The target is a SUN domain-containing protein from Pentapetalae.

Target sequence: MNHGVHRNAERMLKPSFGEPGQCFPLKGSSGFVVIRLRAAIVPEAITLEHVAQSVAYDRSSAPKHCRVSGWFQGHKGLETETVDNMLLLTDFTYDLEKSNAQTFNVLDEIRSSVVDTVRFDFSSNHGSPSHTCIYRLRVHGHEPKSVPLIPADS

Starting nanobody, numbered sequentially along the chain: QVKLQQSGGGLVQPGGSLRLSCAASESLLYFPDVGWYRQAPGNQRELVATIMLSGTADYADSVKGRFTISRDNAKNTVYLQMNNLEPGDTAVYYCNLKRLKRGGGEKDYWGQGTQVTVSS

Co-folded model of the target and the binder:
Amino acid sequence: MNHGVHRNAERMLKPSFGEPGQCFPLKGSSGFVVIRLRAAIVPEAITLEHVAQSVAYDRSSAPKHCRVSGWFQGHKGLETETVDNMLLLTDFTYDLEKSNAQTFNVLDEIRSSVVDTVRFDFSSNHGSPSHTCIYRLRVHGHEPKSVPLIPADS
Amino acid sequence: QVKLQQSGGGLVQPGGSLRLSCAASESLLYFPDVGWYRQAPGNQRELVATIMLSGTADYADSVKGRFTISRDNAKNTVYLQMNNLEPGDTAVYYCNLKRLKRGGGEKDYWGQGTQVTVSS
């Protein structure tokens, strides 16, 4: 049985990033998370969601300046990573005045690279001094023609 | 091992212009933060300009409006166009590429440095 996501187009990250109405809190106004995708994909877009204004009075915990990077980890273990070949997929500013779900395209300059792991960085939030909430992060893409057999790092 | 090769410095009169280049041995697509720093004798190295992959640039107040940073990802090269140079711009200029560690933290790569001297 496949223990990854059955629909590559959505590559939704579970359970680390909850449905609307639930928050994965990170202390402070800057930080990052590393997320294993359920399947390797060629990434096309990133969607970041926060709670809708109609549901929450205070949305200051929303991430503001963000960056998403990726790489192919494969079957390597859970060790703390060294510095290498993390491909920047996109960077953006999440705008509280727009839709609560905002989609940002992966940059055209990115080759047809295969990733199975992403890192989401935020360098600021919308004013909360104590924490930043990640409600939902989606990585959209399509199935690669082939999956790398040898990791690109070395 | 990332290698950075700088070029383009030299001696120039006040009001003059110089363009610095920094060629990387690896794709700039792996370096979300790229920038230029400078260090005058007796001072700490200070940030001059940075540019994100999206093209968003940030500048030290002392150089705003006179300097322009750019990145050419196809050529793996970072540039600093310096216009209306002043004696206070005299320093060794270093290009810097930052690669994020997958598990946290950063790794910096520095060019060899390029002397810029603004003198009559």
């Amino acid at each position: 049985m496949n223990h990854g996501v059955h629909r590559n187009a959505e590559r939704m990250l579970k359970p680390s990033f909850g449905e609307p109405g639930q928050c994965f809190p990170l202390k402070g106004s800057s930080g990052f998370v590393v997320i294993r995708l359920r399947a390797a994909i060629v990434p096309e877009a990133i969607t970041l969601e926060h709670v809708a204004q109609s549901v929450a009075y205070d949305r200051s915990s929303a991430p503001k300046h963000c960056r998403v990077s990726g790489w192919f980890q494969g079957h390597k273990g859970l060790e703390t990573e060294t510095v290498d070949n993390m491909l920047l997929l996109t960077d953006f500013t999440y705008d509280l005045e727009k839709s609560n779900a905002q989609t940002f395209n992966v940059l055209d300059e990115i080759r047809s690279s295969v990733v199975d792991t992403v890192r989401f960085d935020f360098s600021s939030n919308h004013g909360s001094p104590s924490h930043t909430c990640i409600y939902r992060l989606r990585v959209h893409g399509h199935e690669p023609k082939s999956v790398p057999l040898i990791p690109a790092d070395s | 091992q990332v290698k950075l090769q700088q070029s383009g410095g030299g001696l120039v009169q006040p009001g003059g212009s110089l363009r610095l280049s920094c060629a990387a041995s690896e794709s700039l697509l792996y370096f979300p933060d790229v920038g230029w720093y400078r260090q005058a004798p007796g001072n700490q190295r200070e940030l001059v300009a940075t540019i994100m992959l999206s093209g968003t640039a940030d500048y030290a107040d002392s150089v705003k409006g006179r300097f322009t940073i750019s990145r050419d990802n196809a050529k793996n090269t970072v540039y600093l166009q310096m216009n209306n140079l002043e004696p206070g711009d005299t320093a060794v200029y270093y290009c810097n590429l930052k690669r994020l560690k997958r598990g946290g933290g950063e790794k910096d790569y520095w060019g060899q440095g390029t002397q810029v001297t603004v003198s009559s």

All structures and outcomes here are predictions, with no measured affinity behind them.

The first mutant, G104L in the nanobody's CDR3, is predicted to bind more weakly than the starting design. The glycine only grazes the target's F32 and R119, and with leucine the complex cannot be placed reliably. The loop may need glycine's small size or backbone freedom here.

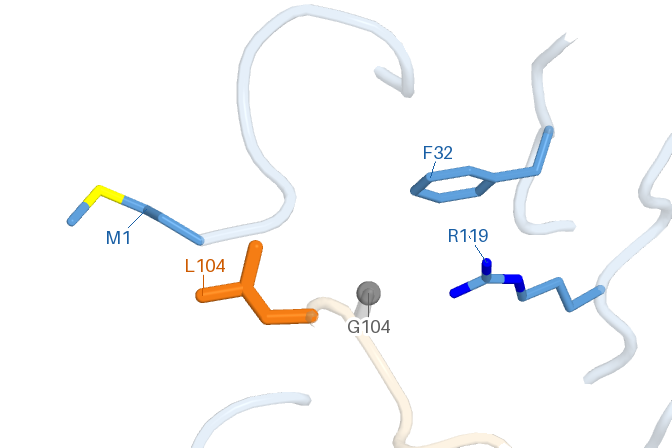
G104L beside target residues M1, F32 and R119, with the old side chain in gray, the new one in orange and the target's residues in blue. Here and below, any dashes link polar atoms that lie close in one sampled model; the text goes by what most predictions agree on, which may be fewer bonds.

R99L, also in CDR3, scores level with the starting design. Arginine rests against the target's D84, whereas leucine rests against the adjacent N85. The positive charge is lost at no evident cost, which suggests that arginine gains little from the nearby aspartate.

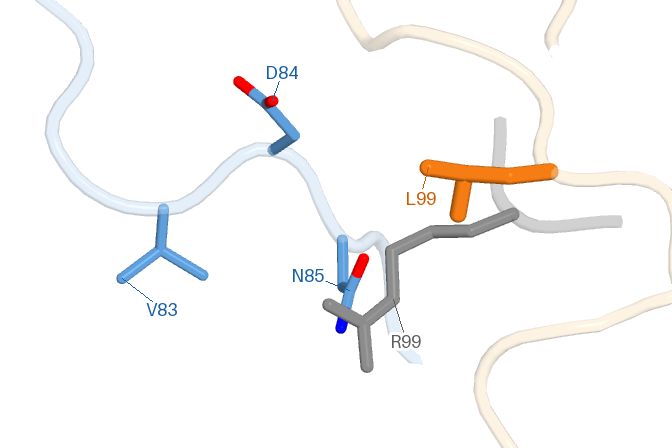
R99L with the target's V83, D84 and N85.

R99K is favored by the calculation and becomes the best design so far. Lysine replaces arginine's packing on target D84 with a hydrogen bond to N85. Elsewhere, the binder's L53 gains contact with target T90, while its L29 leaves target I110. A slender, flexible chain ending in a hydrogen-bond donor may suit this polar loop better than a broad guanidinium group.

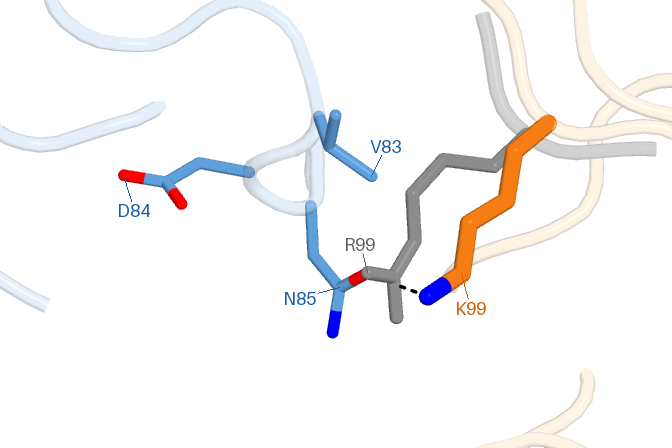
R99K near target residues V83, D84 and N85.

For F31W in CDR1, the predicted effect relative to the R99K design is negative. Either ring makes only glancing contact with target L88, and the binder's L53 loses its packing on target T90. The larger indole thus adds nothing to the interface and may disturb neighboring binder residues.

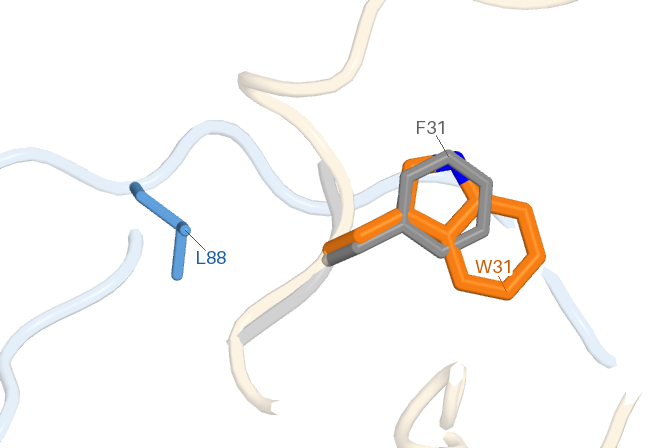
F31W next to the target's L88.

L100V in CDR3 leaves predicted binding essentially unchanged. Leucine packs against target M86, while the shorter valine merely brushes D84, M86 and R119. Hydrogen bonds from the binder's K101 backbone to target R119, and from its R102 to the target's N85 backbone, also disappear. The contacts do not explain why these losses cost so little, and leucine stays.

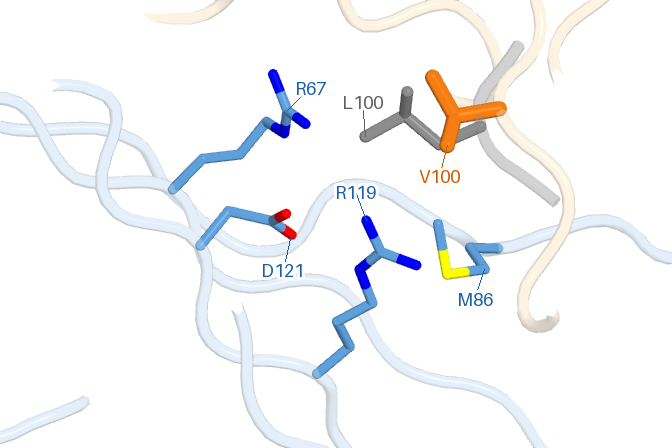
L100V among target residues R67, M86, R119 and D121.

K99H scores below the best design so far. Histidine keeps the hydrogen bond to target N85 and also packs against it, and the binder's L29 regains target I110, so the contacts give no clear reason for the decline. That hydrogen bond alone seems insufficient to explain lysine's advantage; its flexibility, reach or charge may also matter.

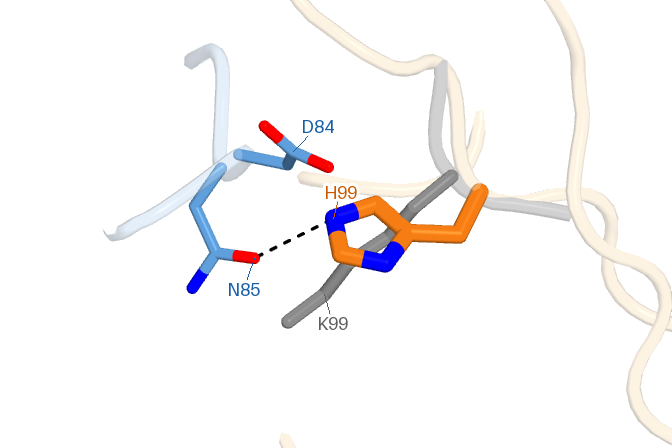
K99H with the target's D84 and N85.

Y30K in CDR1 is predicted to bind much more weakly. Tyrosine lies against the target's N85, M86 and L87, where a loop runs into a strand, and the lysine mutant has no dependable modelled position on the target. A charged, flexible chain is probably a poor substitute for a flat ring on this partly hydrophobic surface.

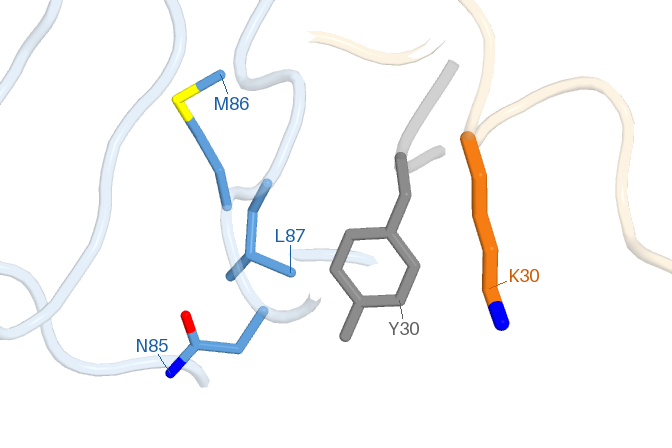
Y30K beside target residues N85, M86 and L87.

Y30Q is also disfavored by the calculation, though less severely. Again the binding geometry becomes uncertain once tyrosine's packing on target N85, M86 and L87 is removed. Since glutamine is neutral, the loss of the ring probably matters apart from any added charge.

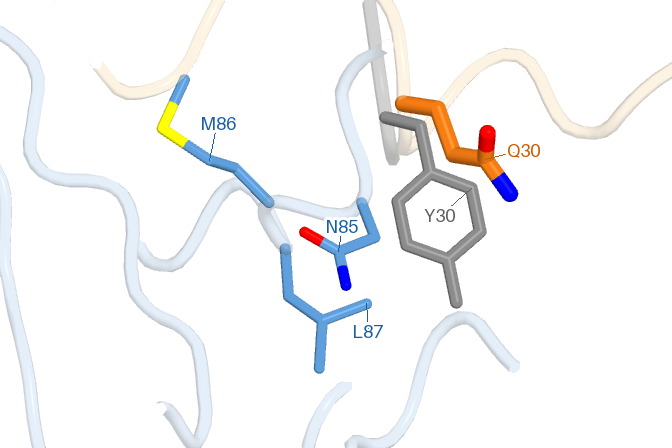
Y30Q beside the target's N85, M86 and L87.

G104M scores far below the best design so far. As with leucine, glycine's faint contact with target F32 and R119 gives way to a complex that cannot be modelled with confidence. Even an unbranched side chain is poorly tolerated, supporting the inference that CDR3 needs little bulk or a flexible backbone here.

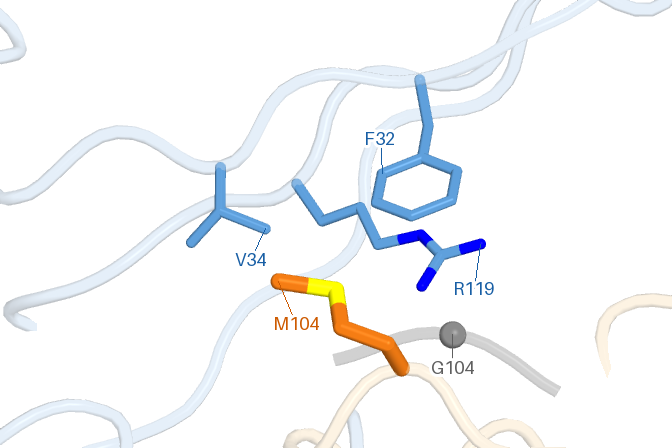
G104M near target residues F32, V34 and R119.

P32L in CDR1 has no appreciable predicted effect. Proline packs on the target's R67 and L88; leucine keeps only R67, while the binder's L29 recovers target I110. These changes may offset one another, and proline is retained.

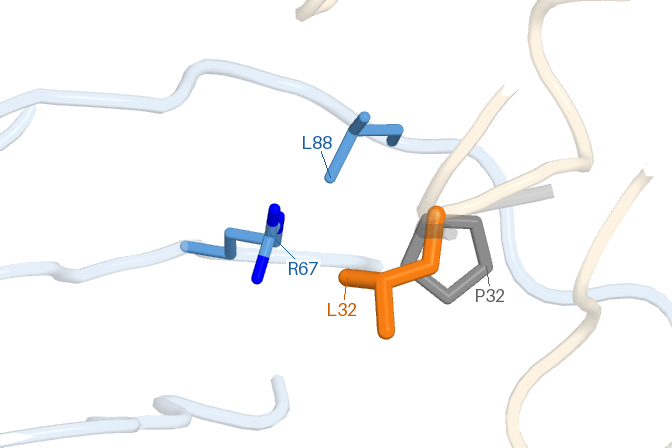
P32L with the target's R67 and L88.

S54P in CDR2 scores about even with the best design so far. Serine packs on target D91 and hydrogen-bonds to it through both side chain and backbone. Proline, which has no hydroxyl or backbone NH, contacts target L107 instead. The binder's L29 gains target E109 and I110 but loses its backbone bond to L88, and binder residues P32 and M52 lose target R67 and D91, respectively. The interface appears to exchange one set of contacts for a comparable one, and serine stays.

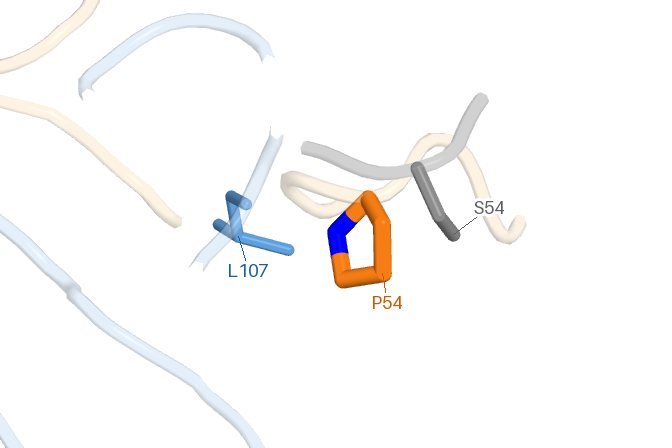
S54P near the target's L107, with the old binder laid onto the new pose.

L29F in CDR1 is predicted to bind much more tightly and joins R99K in the best design so far. In the preceding design, leucine contributes only a backbone-to-backbone hydrogen bond with target L88. Phenylalanine preserves this and packs against the target's L87, E109 and I110, although the binder's S54 loses its side-chain bond to target D91. The ring probably spans the nonpolar surface between the L87 strand and the I110 loop more fully than leucine, whose contacts there vary between mutants.

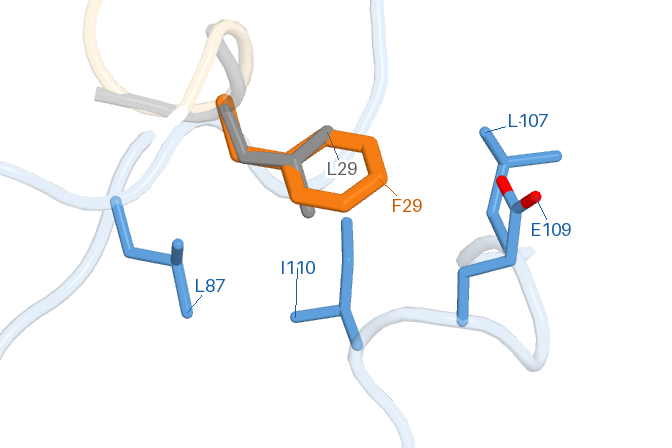
L29F among target residues L87, L107, E109 and I110.

The calculation does not distinguish R102Y, in CDR3, from this new best design. Arginine packs on the target's W71, D84 and M86 and hydrogen-bonds to the N85 backbone. Tyrosine packs on V34, W71, T80 and V83, and both keep a bond from their own backbone to target R119. Aromatic packing apparently compensates for arginine's lost contacts, but the mutation is not kept.

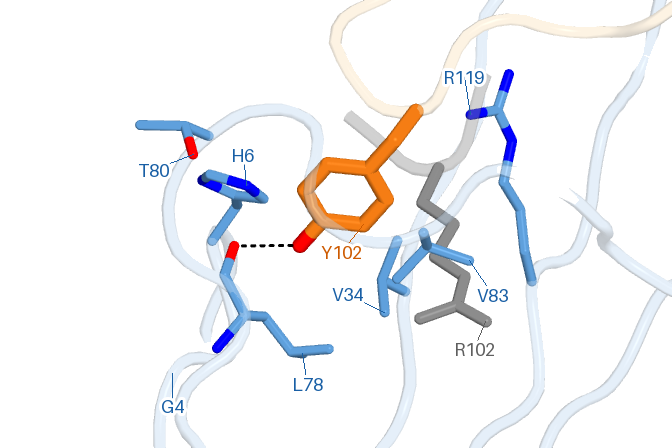
R102Y with the target's G4, H6, V34, L78, T80, V83 and R119.

F31Y is likewise neutral in the prediction. Phenylalanine scarcely reaches target L88, and tyrosine has no persistent contact with the target. The added hydroxyl seems to find no partner there, and phenylalanine remains.

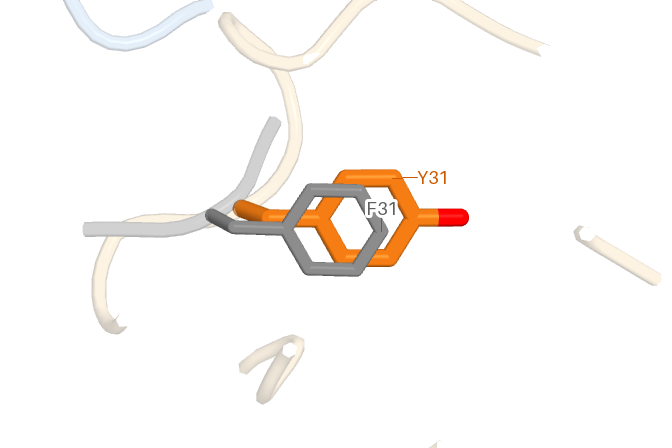
F31Y, with no target residue close enough to be drawn.

The predicted effect of F29A is strongly negative. Alanine keeps the backbone hydrogen bond to target L88 but loses the packing on L87, E109 and I110, and the return of the bond from binder S54 to target D91 does not compensate. Together with L29F, this points to side-chain packing as the source of phenylalanine's advantage.

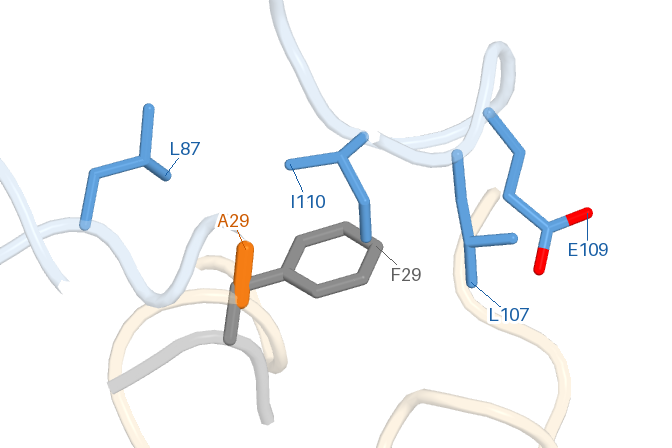
F29A among the target's L87, L107, E109 and I110.

R102T scores much the same as the best design so far. Threonine keeps target W71 and M86 but gives up arginine's contacts with D84, N85 and R119. In exchange, it packs on V83 and bonds to that residue's backbone through both its hydroxyl and its own backbone. The binder's K99 gains a bond to the target's D84 backbone, and its K101 contacts target T82. This target loop seems able to accommodate quite different partners, and arginine is left in place.

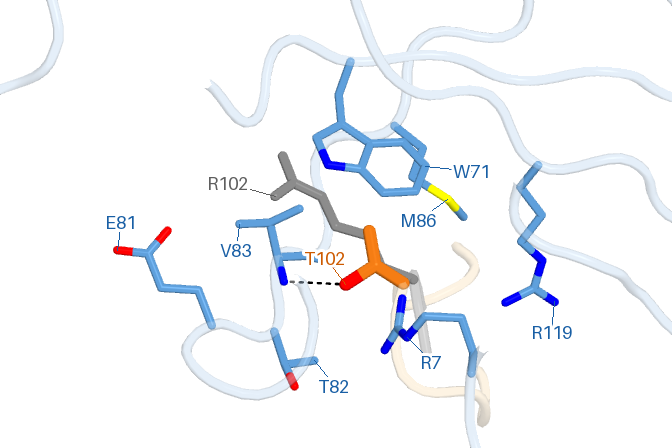
R102T with target residues R7, W71, E81, T82, V83, M86 and R119.

Y30W is heavily disfavored by the calculation. Tryptophan packs on target N85, M86 and L87 just as tyrosine does, while the binder's S54 regains its bond to target D91 and its R102 loses target D84. These small changes do not account for so large a drop. Aromaticity alone is evidently insufficient, and tyrosine's particular shape or hydroxyl may be important.

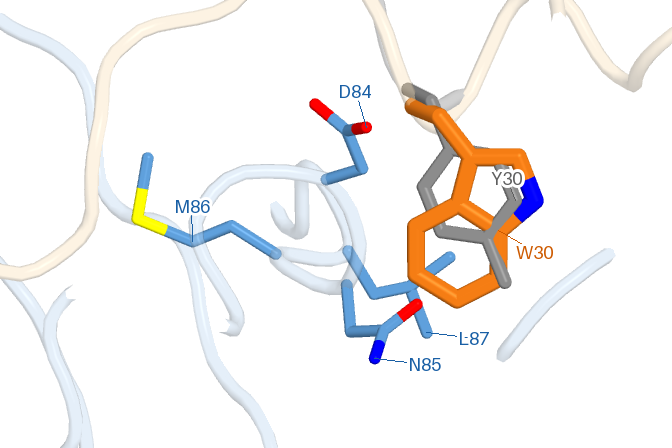
Y30W beside the target's D84, N85, M86 and L87.

L100W is predicted to bind more tightly and is carried forward. In the preceding design, leucine only skims the target's R67, D84, M86, R119 and D121, whereas tryptophan packs against R67, R119 and D121. The binder's P32 trades packing on target R67 for a backbone hydrogen bond to it, and binder K99 takes up contact with target D84 as R102 loses it. The broad indole probably reaches strand residues that leucine and valine cannot cover, and cation–π interactions with the arginines may contribute.

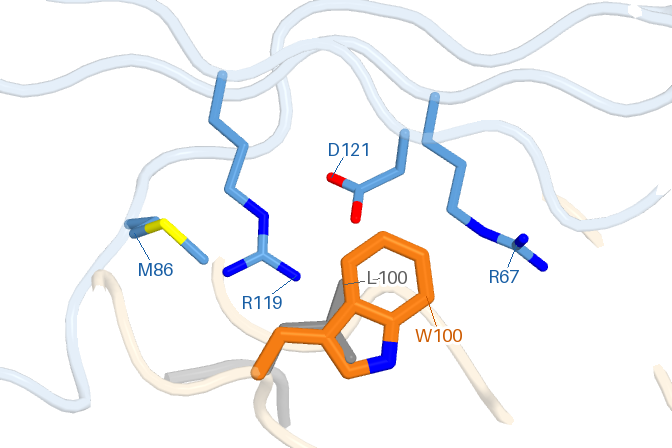
L100W among target residues R67, M86, R119 and D121.

The best design overall is therefore L29F/R99K/L100W. It scores far above the starting nanobody, and its modelled interface is moderately confident.

Final sequence: QVKLQQSGGGLVQPGGSLRLSCAASESLFYFPDVGWYRQAPGNQRELVATIMLSGTADYADSVKGRFTISRDNAKNTVYLQMNNLEPGDTAVYYCNLKKWKRGGGEKDYWGQGTQVTVSS

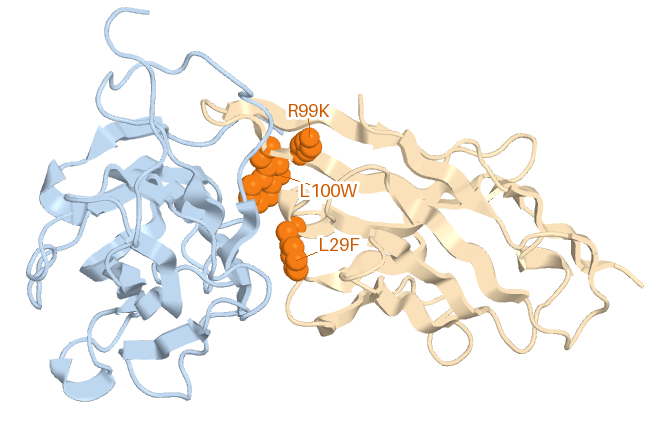
The whole final complex, with the target in pale blue, the binder in pale orange and the side chains that differ from the start as orange spheres.

Against this target, the predictions favor well-fitted aromatic side chains at binder positions 29, 30 and 100. Phenylalanine at 29 covers the target's L107, E109 and I110 while its backbone pairs with L88. Tyrosine at 30 lies on target M86 and L87, and tryptophan at 100 meets target R67, R119 and D121. Lysine is preferred at binder position 99, beside the target's D84 and N85. The model also retains a salt bridge from binder D33 to target R67 and contacts from binder M52 and L53 around target D91, though no mutant tests these residues. Binder positions 32, 54 and 102 accept the substitutions tried without predicted gain. The calculations argue against shrinking residue 29, replacing Y30 even with a larger ring, placing tryptophan at 31 or histidine at 99, and putting a bulky side chain in place of G104.